Design review of a minibinder against a Saprospiraceae DUF4783 protein

The site on this DUF4783 domain-containing protein from a Saprospiraceae bacterium posed a mixed chemical problem. Its strands displayed aromatic and aliphatic side chains among acidic and basic ones, so a binder covering the nonpolar surface also had to accommodate nearby charges. All structures and outcomes here were computed, and none was tested experimentally.

Target sequence: MMSNAFYTLKLTFVSLFLLFVTSSNAQTESGFFNALKNNDASGLQMYLQDQVDLCIIDNQQILLKKVALDKISDFLSTNKITNIEVMHKGASKDKSSQYKVAKITTSNGPFRFFVYSTSQEMGPKSVKEIRIDKF

Starting design, an 85-residue minibinder: QEEIREELKELFERLFKKFEEEYEKRKENEEDEDDDWDDDEPYANDNGNGSQISSRLFFLLYKAYKNEEPLDEQQIQEIKEFLDQ

Structure prediction before any mutation:
């Protein structure tokens, strides 16, 4: 009868659980730019307001979220992002709004990516405007 | 009214260009560039720095462009002086 086998199994199980918990913490950080960097337009959906002001190369429209996502998906299907560099960020004086300006490097060259949200942090249903212009 | 919106659009493009130029200067002269643009900054602006001024001017333009709050003459001049630096 070997009680040491039970202790060894329990220690291994606890160690695996602790590793699993720490990995969960890492996944709660910035999701918008992570989805964008992975060319995952559907991963942007949770961040968009019901209507979004979308501009892609001087084509500016106020669109329902689903239509805006389709147009962003079309852009990413032909312009695969390989790198994102946030060049500038700012917030309103009362911190109710924020924006970021990034350089996105794609298979067809660099673009300027602008995102505007009506919240202190970029969270669910916060993004009101996205612009993509030639760099 | 459409002419005013086109003028605001031009000022926005000049401001974005200035952001890009300032970023490129920082990259050339900075040794700590790697992580400065992460999302781990808890706040975007405090007050009183050059980048803080550019954020205030950005929001003035943005609100005017969205027809939320029009620019007055002093604000337009402040923006143009910043862009001409």
């Amino acid at each position: 009868m070997m009680s040491n086998a039970f202790y060894t199994l329990k220690l291994t199980f606890v160690s695996l659980f602790l590793l699993f918990v720490t990995s969960s913490n890492a996944q709660t950080e910035s999701g918008f730019f992570n989805a964008l960097k992975n060319n995952d337009a559907s991963g942007l959906q949770m961040y968009l307001q019901d209507q979004v002001d979308l501009c892609i190369i001087d084509n500016q429209q106020i669109l329902l979220k689903k239509v805006a996502l389709d147009k962003i998906s079309d852009f990413l299907s032909t312009n695969k992002i390989t790198n994102i560099e946030v060049m500038h960020k700012g917030a309103s004086k009362d911190k109710s709004s924020q924006y970021k300006v990034a350089k996105i490097t794609t298979s067809n060259g660099p673009f300027r990516f602008f995102v505007y949200s009506t919240s202190q942090e970029m969270g669910p249903k916060s993004v009101k405007e996205i612009r993509i212009d030639k760099f | 009214q459409e002419e005013i919106r086109e003028e605001l659009k031009e000022l926005f493009e000049r401001l974005f260009k200035k952001f890009e130029e300032e970023y490129e200067k920082r990259k050339e002269n900075e040794e700590d560039e790697d992580d400065d643009w992460d999302d781990d900054e808890p706040y975007a602006n405090d007050n009183g720095n050059g980048s803080q001024i550019s954020s205030r001017l950005f929001f003035l333009l943005y609100k005017a462009y969205k027809n939320e709050e029009p620019l007055d003459e002093q604000q337009i001049q402040e923006i143009k002086e910043f862009l001409d630096q």

The binder faced the site with two helices joined by a long loop. Each variant was made from, and compared with, the best design so far, called the reference. Mutated residues always belong to the binder, and their contact partners to the target.

1. The first variant had phenylalanine in place of Lys27, tryptophan in place of Phe59 and proline in place of Tyr65. Lys27, on helix 1, had paired with the target's Glu85. On helix 2, Phe59 had rested against Ala91, Ser92, Ser97, Tyr99 and Tyr116, while Tyr65 hydrogen-bonded to Gln60. The predicted complex was far looser than with the starting design, which remained the reference. No reliable pose emerged. A lost salt bridge, an oversized ring or a proline-disrupted helix could each have contributed.

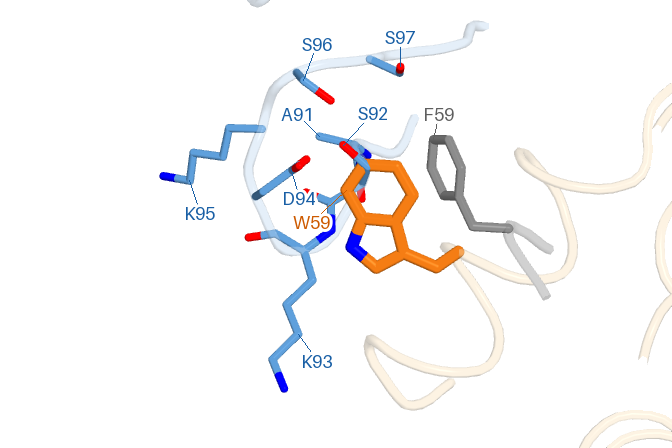
Tryptophan in place of Phe59, laid onto the earlier pose near the target's Ala91, Ser92 and Ser97, with the old side chain gray, the new one orange and target residues blue. Throughout, dashed lines are the polar contacts of just the one model drawn; only those that persist from model to model count as bonds in the text.

2. Next came glutamate in place of Phe19, which lay against the target's His88 from helix 1, and methionine in place of Ala44, a loop residue without a steady partner. Binding was expected to decrease, and the reference was kept. Glu19 still reached His88, and Met44 found no partner. A carboxylate may have covered the histidine less well than a phenyl ring, though neither mutation was tested alone.

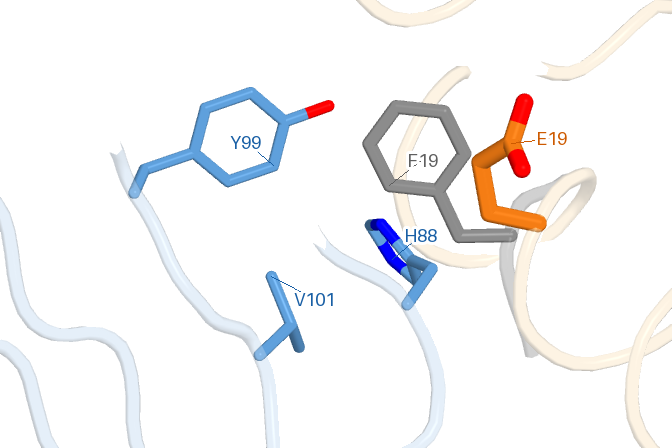
Glutamate in place of Phe19, with the target's His88, Tyr99 and Val101.

3. This variant combined valine in place of Phe16, glutamine in place of Tyr62 and glutamate in place of Lys66. Phe16, on helix 1, had touched the target's Val101, Arg112 and Phe114. On helix 2, Tyr62 had covered Phe114 and Tyr116 and hydrogen-bonded to Glu129, while Lys66 formed salt bridges with Asp53 and Glu129. Predicted binding got much worse, leaving the reference unchanged. The binder could not be placed with confidence, plausibly because two rings were gone and an acid now faced two acids.

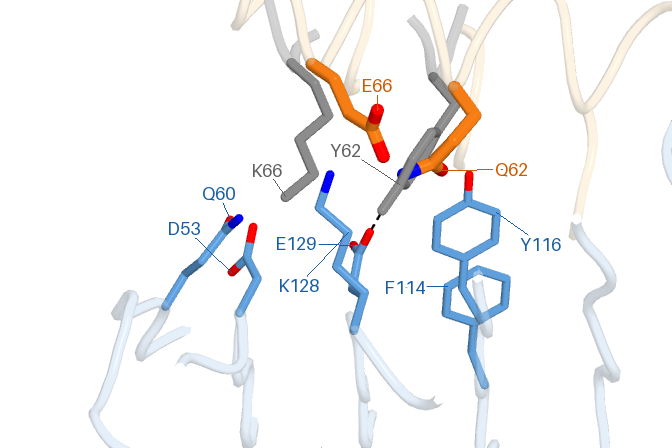
Glutamine in place of Tyr62 and glutamate in place of Lys66, with the target's Asp53, Phe114, Tyr116 and Glu129.

4. Helix 1 received leucine in place of both Glu13 and Phe16. Glu13 had paired with the target's Arg112 but sat near the like-charged Asp133, and Phe16 had contacted Val101, Arg112 and Phe114. The variant was a stronger predicted binder and became the reference. Leu13 lay along Arg131, while Leu16 and now the binder's Phe12 met Phe114. Relief of acid–acid repulsion and rearranged nonpolar packing probably outweighed the lost salt bridge, even though the binder's Lys9 and Lys17 now approached target arginines.

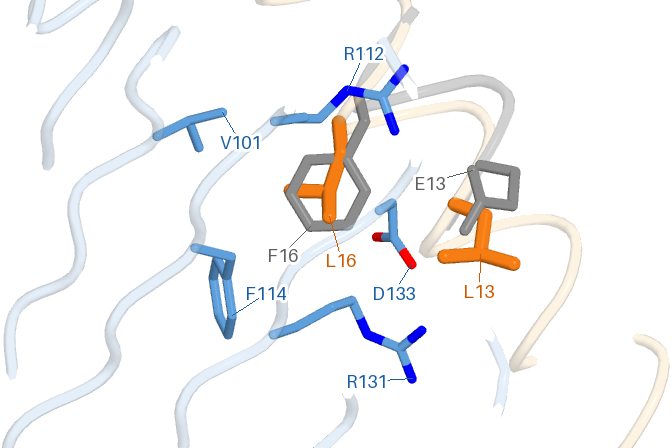
Leucine in place of Glu13 and Phe16, with the target's Arg112, Phe114, Arg131 and Asp133.

5. This variant had lysine in place of Arg26, which grazed the target's Met87 from helix 1, and aspartate in place of Glu68, a loop residue paired with Lys128. The modelled complex was about as tight as with the reference, which was retained. Neither new residue held a steady contact, suggesting that these peripheral interactions were worth little.

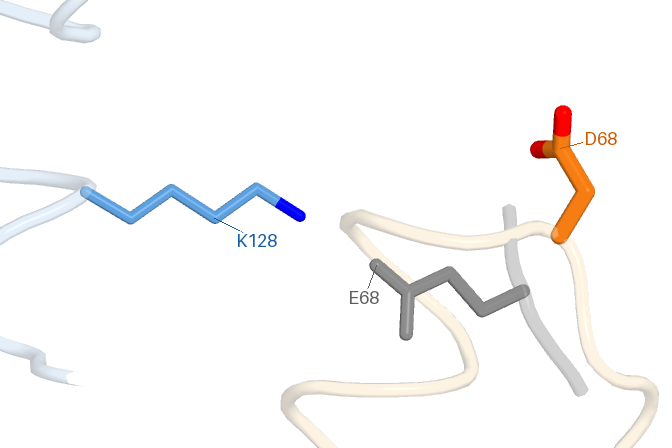
Aspartate in place of Glu68, with the target's Lys128.

6. Helix 2 took histidine in place of Phe59 and leucine in place of Tyr65. Phe59 had spanned the target's Ala91, Ser92, Ser97, Tyr99 and Tyr116, whereas Tyr65 only brushed Gln60 and Arg131 in this reference. Binding was expected to fall sharply, and neither mutation was kept. His59 hydrogen-bonded to Ser97 but lost Tyr116, and Leu65 had no steady partner. The pose shifted, taking the binder's Leu13 off Arg131. The smaller, more polar ring probably filled its patch less well.

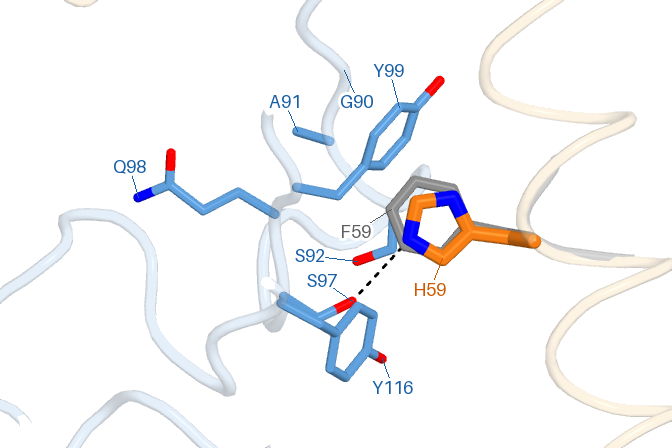
Histidine in place of Phe59, with the target's Ala91, Ser92, Ser97, Tyr99 and Tyr116.

7. The loop received glutamate in place of Trp37 and aspartate in place of Pro42, and helix 2 alanine in place of Ser54. In the reference, Trp37 had leaned on the target's Phe33, Lys37 and Ile84. Pro42 had skimmed Lys95, and Ser54 had skimmed His88 and Tyr99. Predicted binding got better, and all three mutations were carried forward. Neither acid held the target and Ala54 stayed marginal, so their own contacts did not explain the gain. Helix 1 may have seated better, since Lys9 gained a hydrogen bond to the target's Gln60 and Glu24 reached Phe135.

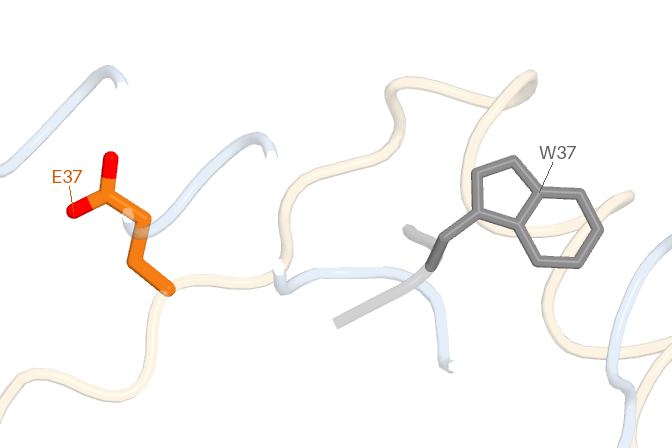
Glutamate in place of Trp37, with the old binder laid onto the new pose and no target residue close enough to draw.

8. Next were aspartate in place of Glu20, histidine in place of Tyr23 and valine in place of Ala54. On helix 1, Glu20 had paired with the target's Arg112 and touched Met87 and Phe135, while Tyr23 lay over Met87 and hydrogen-bonded to Glu85. Ala54 had grazed His88 and Tyr99. The variant was a weaker predicted binder and was set aside. Asp20 kept the salt bridge but lost Met87, His23 kept its partners, and Val54 pressed on His88. The binder's Leu16 left Phe114, suggesting that helix 1 had settled less favorably.

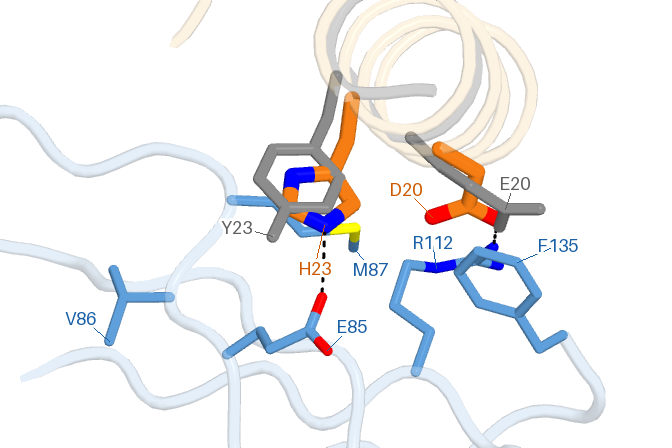
Aspartate in place of Glu20 and histidine in place of Tyr23, with the target's Glu85, Met87, Arg112 and Phe135.

9. This variant had glutamine in place of Lys9, alanine in place of Leu16 and phenylalanine in place of Tyr23. Lys9 had hydrogen-bonded to the target's Gln60 near Arg131, Leu16 had met Phe114, and Tyr23 had engaged Glu85 and Met87. The computed complex was far looser, so the reference stood. No dependable pose was found. Alanine may have left a cavity beside Phe114, as valine may have in variant 3, but the mutations could not be separated.

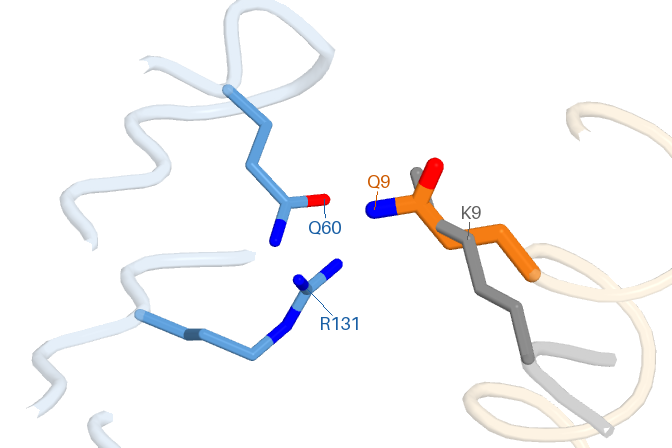
Glutamine in place of Lys9, laid onto the earlier pose beside the target's Gln60 and Arg131.

10. The binder took asparagine in place of Tyr23, tyrosine in place of Phe58 and glutamate in place of Lys66. Tyr23 had contacted the target's Glu85 and Met87. Phe58, on helix 2, had nestled among Tyr99, Phe114 and Tyr116, and Lys66 had bridged Asp53 and Glu129. Binding was expected to drop steeply, and the reference was kept. The pose was again uncertain. Charge reversal was shared with variant 3, although a lost ring or a buried hydroxyl could also have hurt.

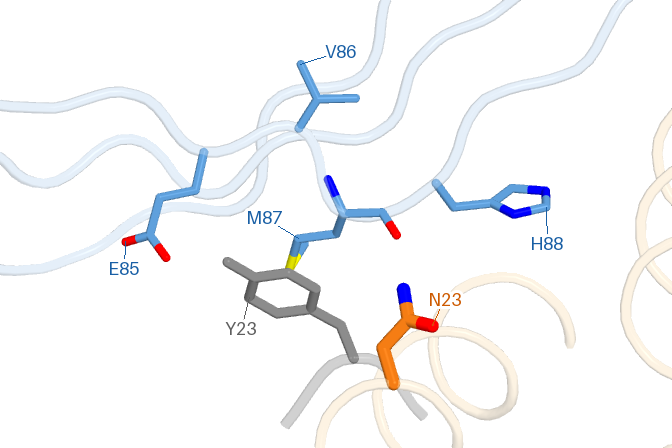
Asparagine in place of Tyr23, laid onto the earlier pose near the target's Glu85 and Met87.

11. Helix 2 received arginine in place of both Tyr62 and Lys66. Tyr62 had engaged the target's Phe114, Tyr116 and Glu129, and Lys66 had paired with Asp53 and Glu129. Predicted binding got much worse, and the variant was dropped. No trustworthy pose formed, so positive charge near these acids seemed insufficient. The tyrosine's aromatic packing, the lysine's particular shape or both were probably needed.

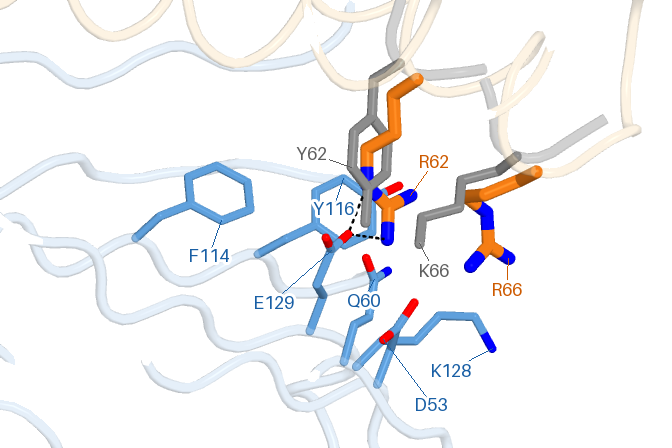
Arginine in place of Tyr62 and Lys66, with the target's Asp53, Phe114, Tyr116 and Glu129.

12. This variant carried tryptophan in place of Phe19, aspartate in place of Ser55 and glutamine in place of Lys66. Phe19 had covered the target's His88. Ser55, on helix 2, had lightly touched Tyr99 and the stretch from His88 to Ala91, and Lys66 had bridged Asp53 and Glu129. It was a far weaker predicted binder, and the reference stayed. Trp19 retained His88, Asp55 hydrogen-bonded to His88 and Tyr99, and Gln66 bonded to Lys128. These new bonds apparently could not offset the lost salt bridges or the cost of tucking an acid against the strand.

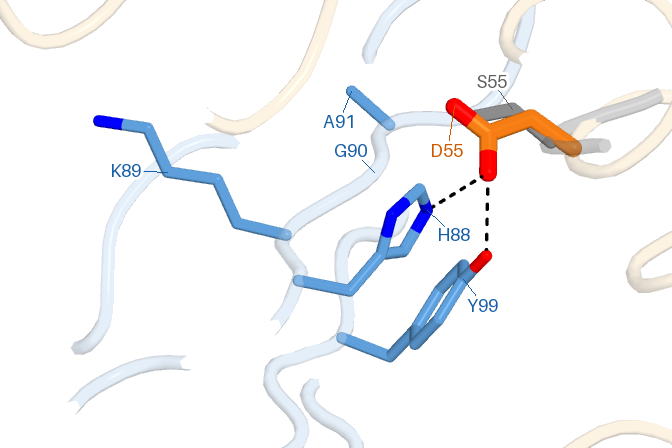
Aspartate in place of Ser55, with the target's His88, Gly90 and Tyr99.

13. Next came proline in place of Tyr43, a loop residue with no lasting contact, and methionine in place of Phe59, which now also reached the target's Gly90 beside its earlier partners. The predicted complex was looser, and neither mutation was adopted. Pro43 remained unengaged. Met59 kept Ser92, Tyr99 and Tyr116 but lost Gly90, Ala91 and Ser97, and the binder's Phe58 left Tyr116. A flexible chain probably covered this broad patch less well than a flat ring.

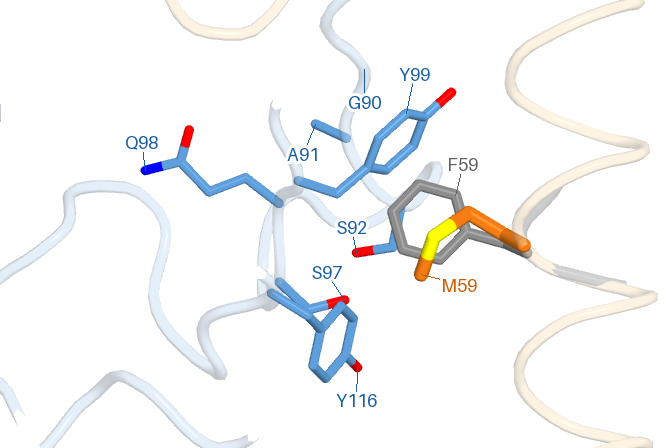
Methionine in place of Phe59, with the target's Gly90, Ala91, Ser92, Ser97, Tyr99 and Tyr116.

14. This variant had glutamate in place of Lys17, leucine in place of Ser55 and asparagine in place of Phe59. Lys17, on helix 1, had sat near the target's like-charged Arg112. Ser55 had skimmed the His88 strand and Tyr99, and Phe59 had filled the patch by Tyr99 and Tyr116. Binding was expected to decrease greatly, so the reference held. Glu17 only grazed Arg112, Leu55 lodged against Gly90 and Tyr99, and Asn59 kept only glancing contacts. Lost nonpolar coverage at position 59 was a likely cause, possibly compounded by crowding at 55.

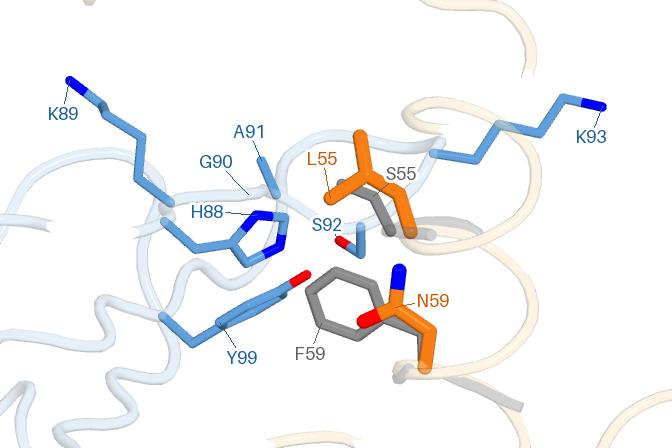
Asparagine in place of Phe59 and leucine in place of Ser55, with the target's Gly90, Ala91, Ser92 and Tyr99.

15. The binder took phenylalanine in place of Tyr23, methionine in place of Glu24 and aspartate in place of Glu68. Tyr23 had lain over the target's Met87 and hydrogen-bonded to Glu85. Glu24 had paired with Lys103 and touched Phe135, and Glu68 had paired with Lys128. Predicted binding stayed about where it was, and the reference was retained. Phe23 and Met24 preserved the packing, but all three polar links disappeared. They therefore seemed dispensable, making Phe23 an unlikely sole cause of the loss in variant 9.

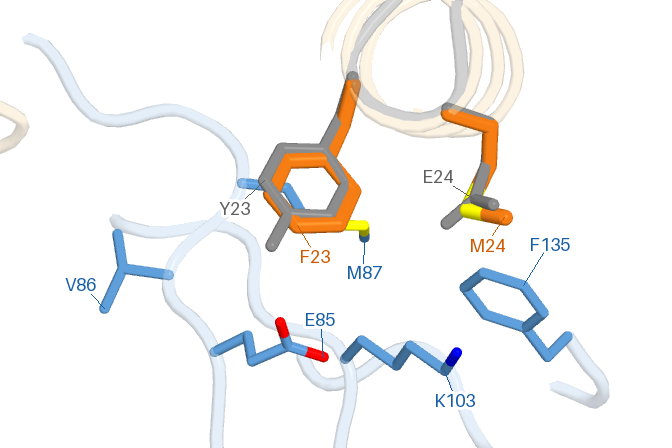
Phenylalanine in place of Tyr23 and methionine in place of Glu24, with the target's Glu85, Met87, Lys103 and Phe135.

16. Helix 2 received alanine in place of Ser55, methionine in place of Phe59 and phenylalanine in place of Lys63. Ser55 had brushed the target's His88 strand and Tyr99, Phe59 had stretched from Gly90 to Tyr116 across the site, and Lys63 had lacked a steady partner. The variant was a weaker predicted binder and was not kept. Ala55 remained marginal, Met59 held only Ala91, Ser92 and Tyr99, and Phe63 merely skimmed Ser97 and Tyr116. The binder's Phe58 again left Tyr116, suggesting that a nearby ring could not replace the one at 59.

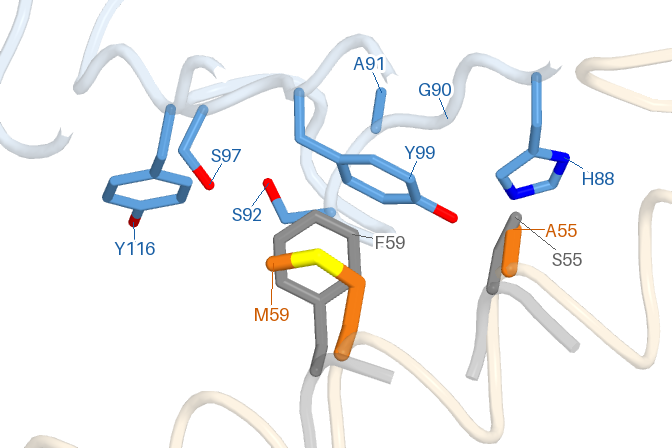
Methionine in place of Phe59 and alanine in place of Ser55, with the target's Gly90, Ala91, Ser92, Tyr99 and Tyr116.

17. Helix 1 took tyrosine in place of both Phe12 and Phe19. Phe12 had rested on the target's Phe114 and Arg131, and Phe19 on His88. The modelled complex was far looser, and the reference stood. Tyr19 kept His88, but Tyr12 hardly reached its partners and the binder's Phe58 lost Tyr116. One or both hydroxyls may have lacked room or a hydrogen-bonding partner.

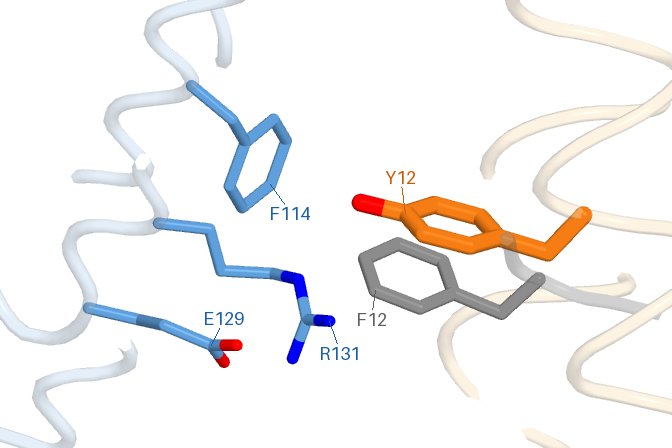
Tyrosine in place of Phe12, with the target's Phe114, Glu129 and Arg131.

The best design was variant 7, which carried Leu13, Leu16, Glu37, Asp42 and Ala54. It had a confidently modelled interface and was predicted to bind far better than the starting design.

Final sequence: QEEIREELKELFLRLLKKFEEEYEKRKENEEDEDDDEDDDEDYANDNGNGSQIASRLFFLLYKAYKNEEPLDEQQIQEIKEFLDQ

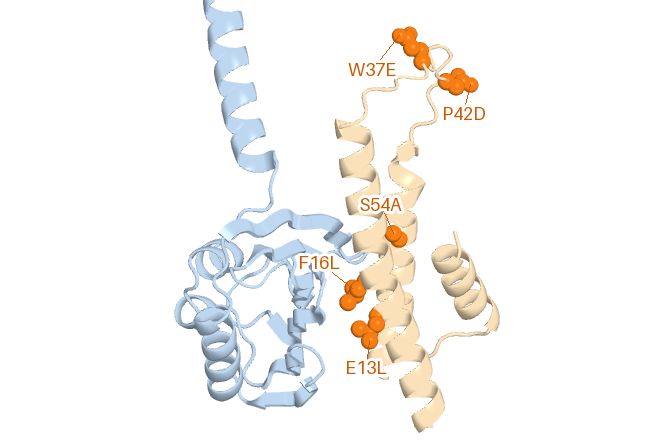
The final complex, with the target pale blue, the binder pale orange and side chains that differ from the start shown as orange spheres.

Because mutations always came in groups, single-position preferences remained inferences. The predictions favored close nonpolar coverage of the target's Tyr99, Phe114 and Tyr116. On binder helix 2, this meant phenylalanine at 58 and 59 and tyrosine at 62, backed by Lys66 against the target's Asp53 and Glu129, with small residues at 54 and 55. Every variant that replaced Phe59, Tyr62 or Lys66 fared worse.

On helix 1, the predictions favored Phe12 and Leu16 against the target's Phe114, Leu13 along Arg131, and Phe19 on His88. Glu20 suited Arg112, and either tyrosine or phenylalanine at 23 suited Met87. The salt bridges from binder positions 24 and 68 and the loop's tryptophan contact appeared expendable. The predictions argued against shrinking binder position 16 below leucine, adding hydroxyls to the packed phenylalanines, or placing an acid opposite the target's Asp53 and Glu129.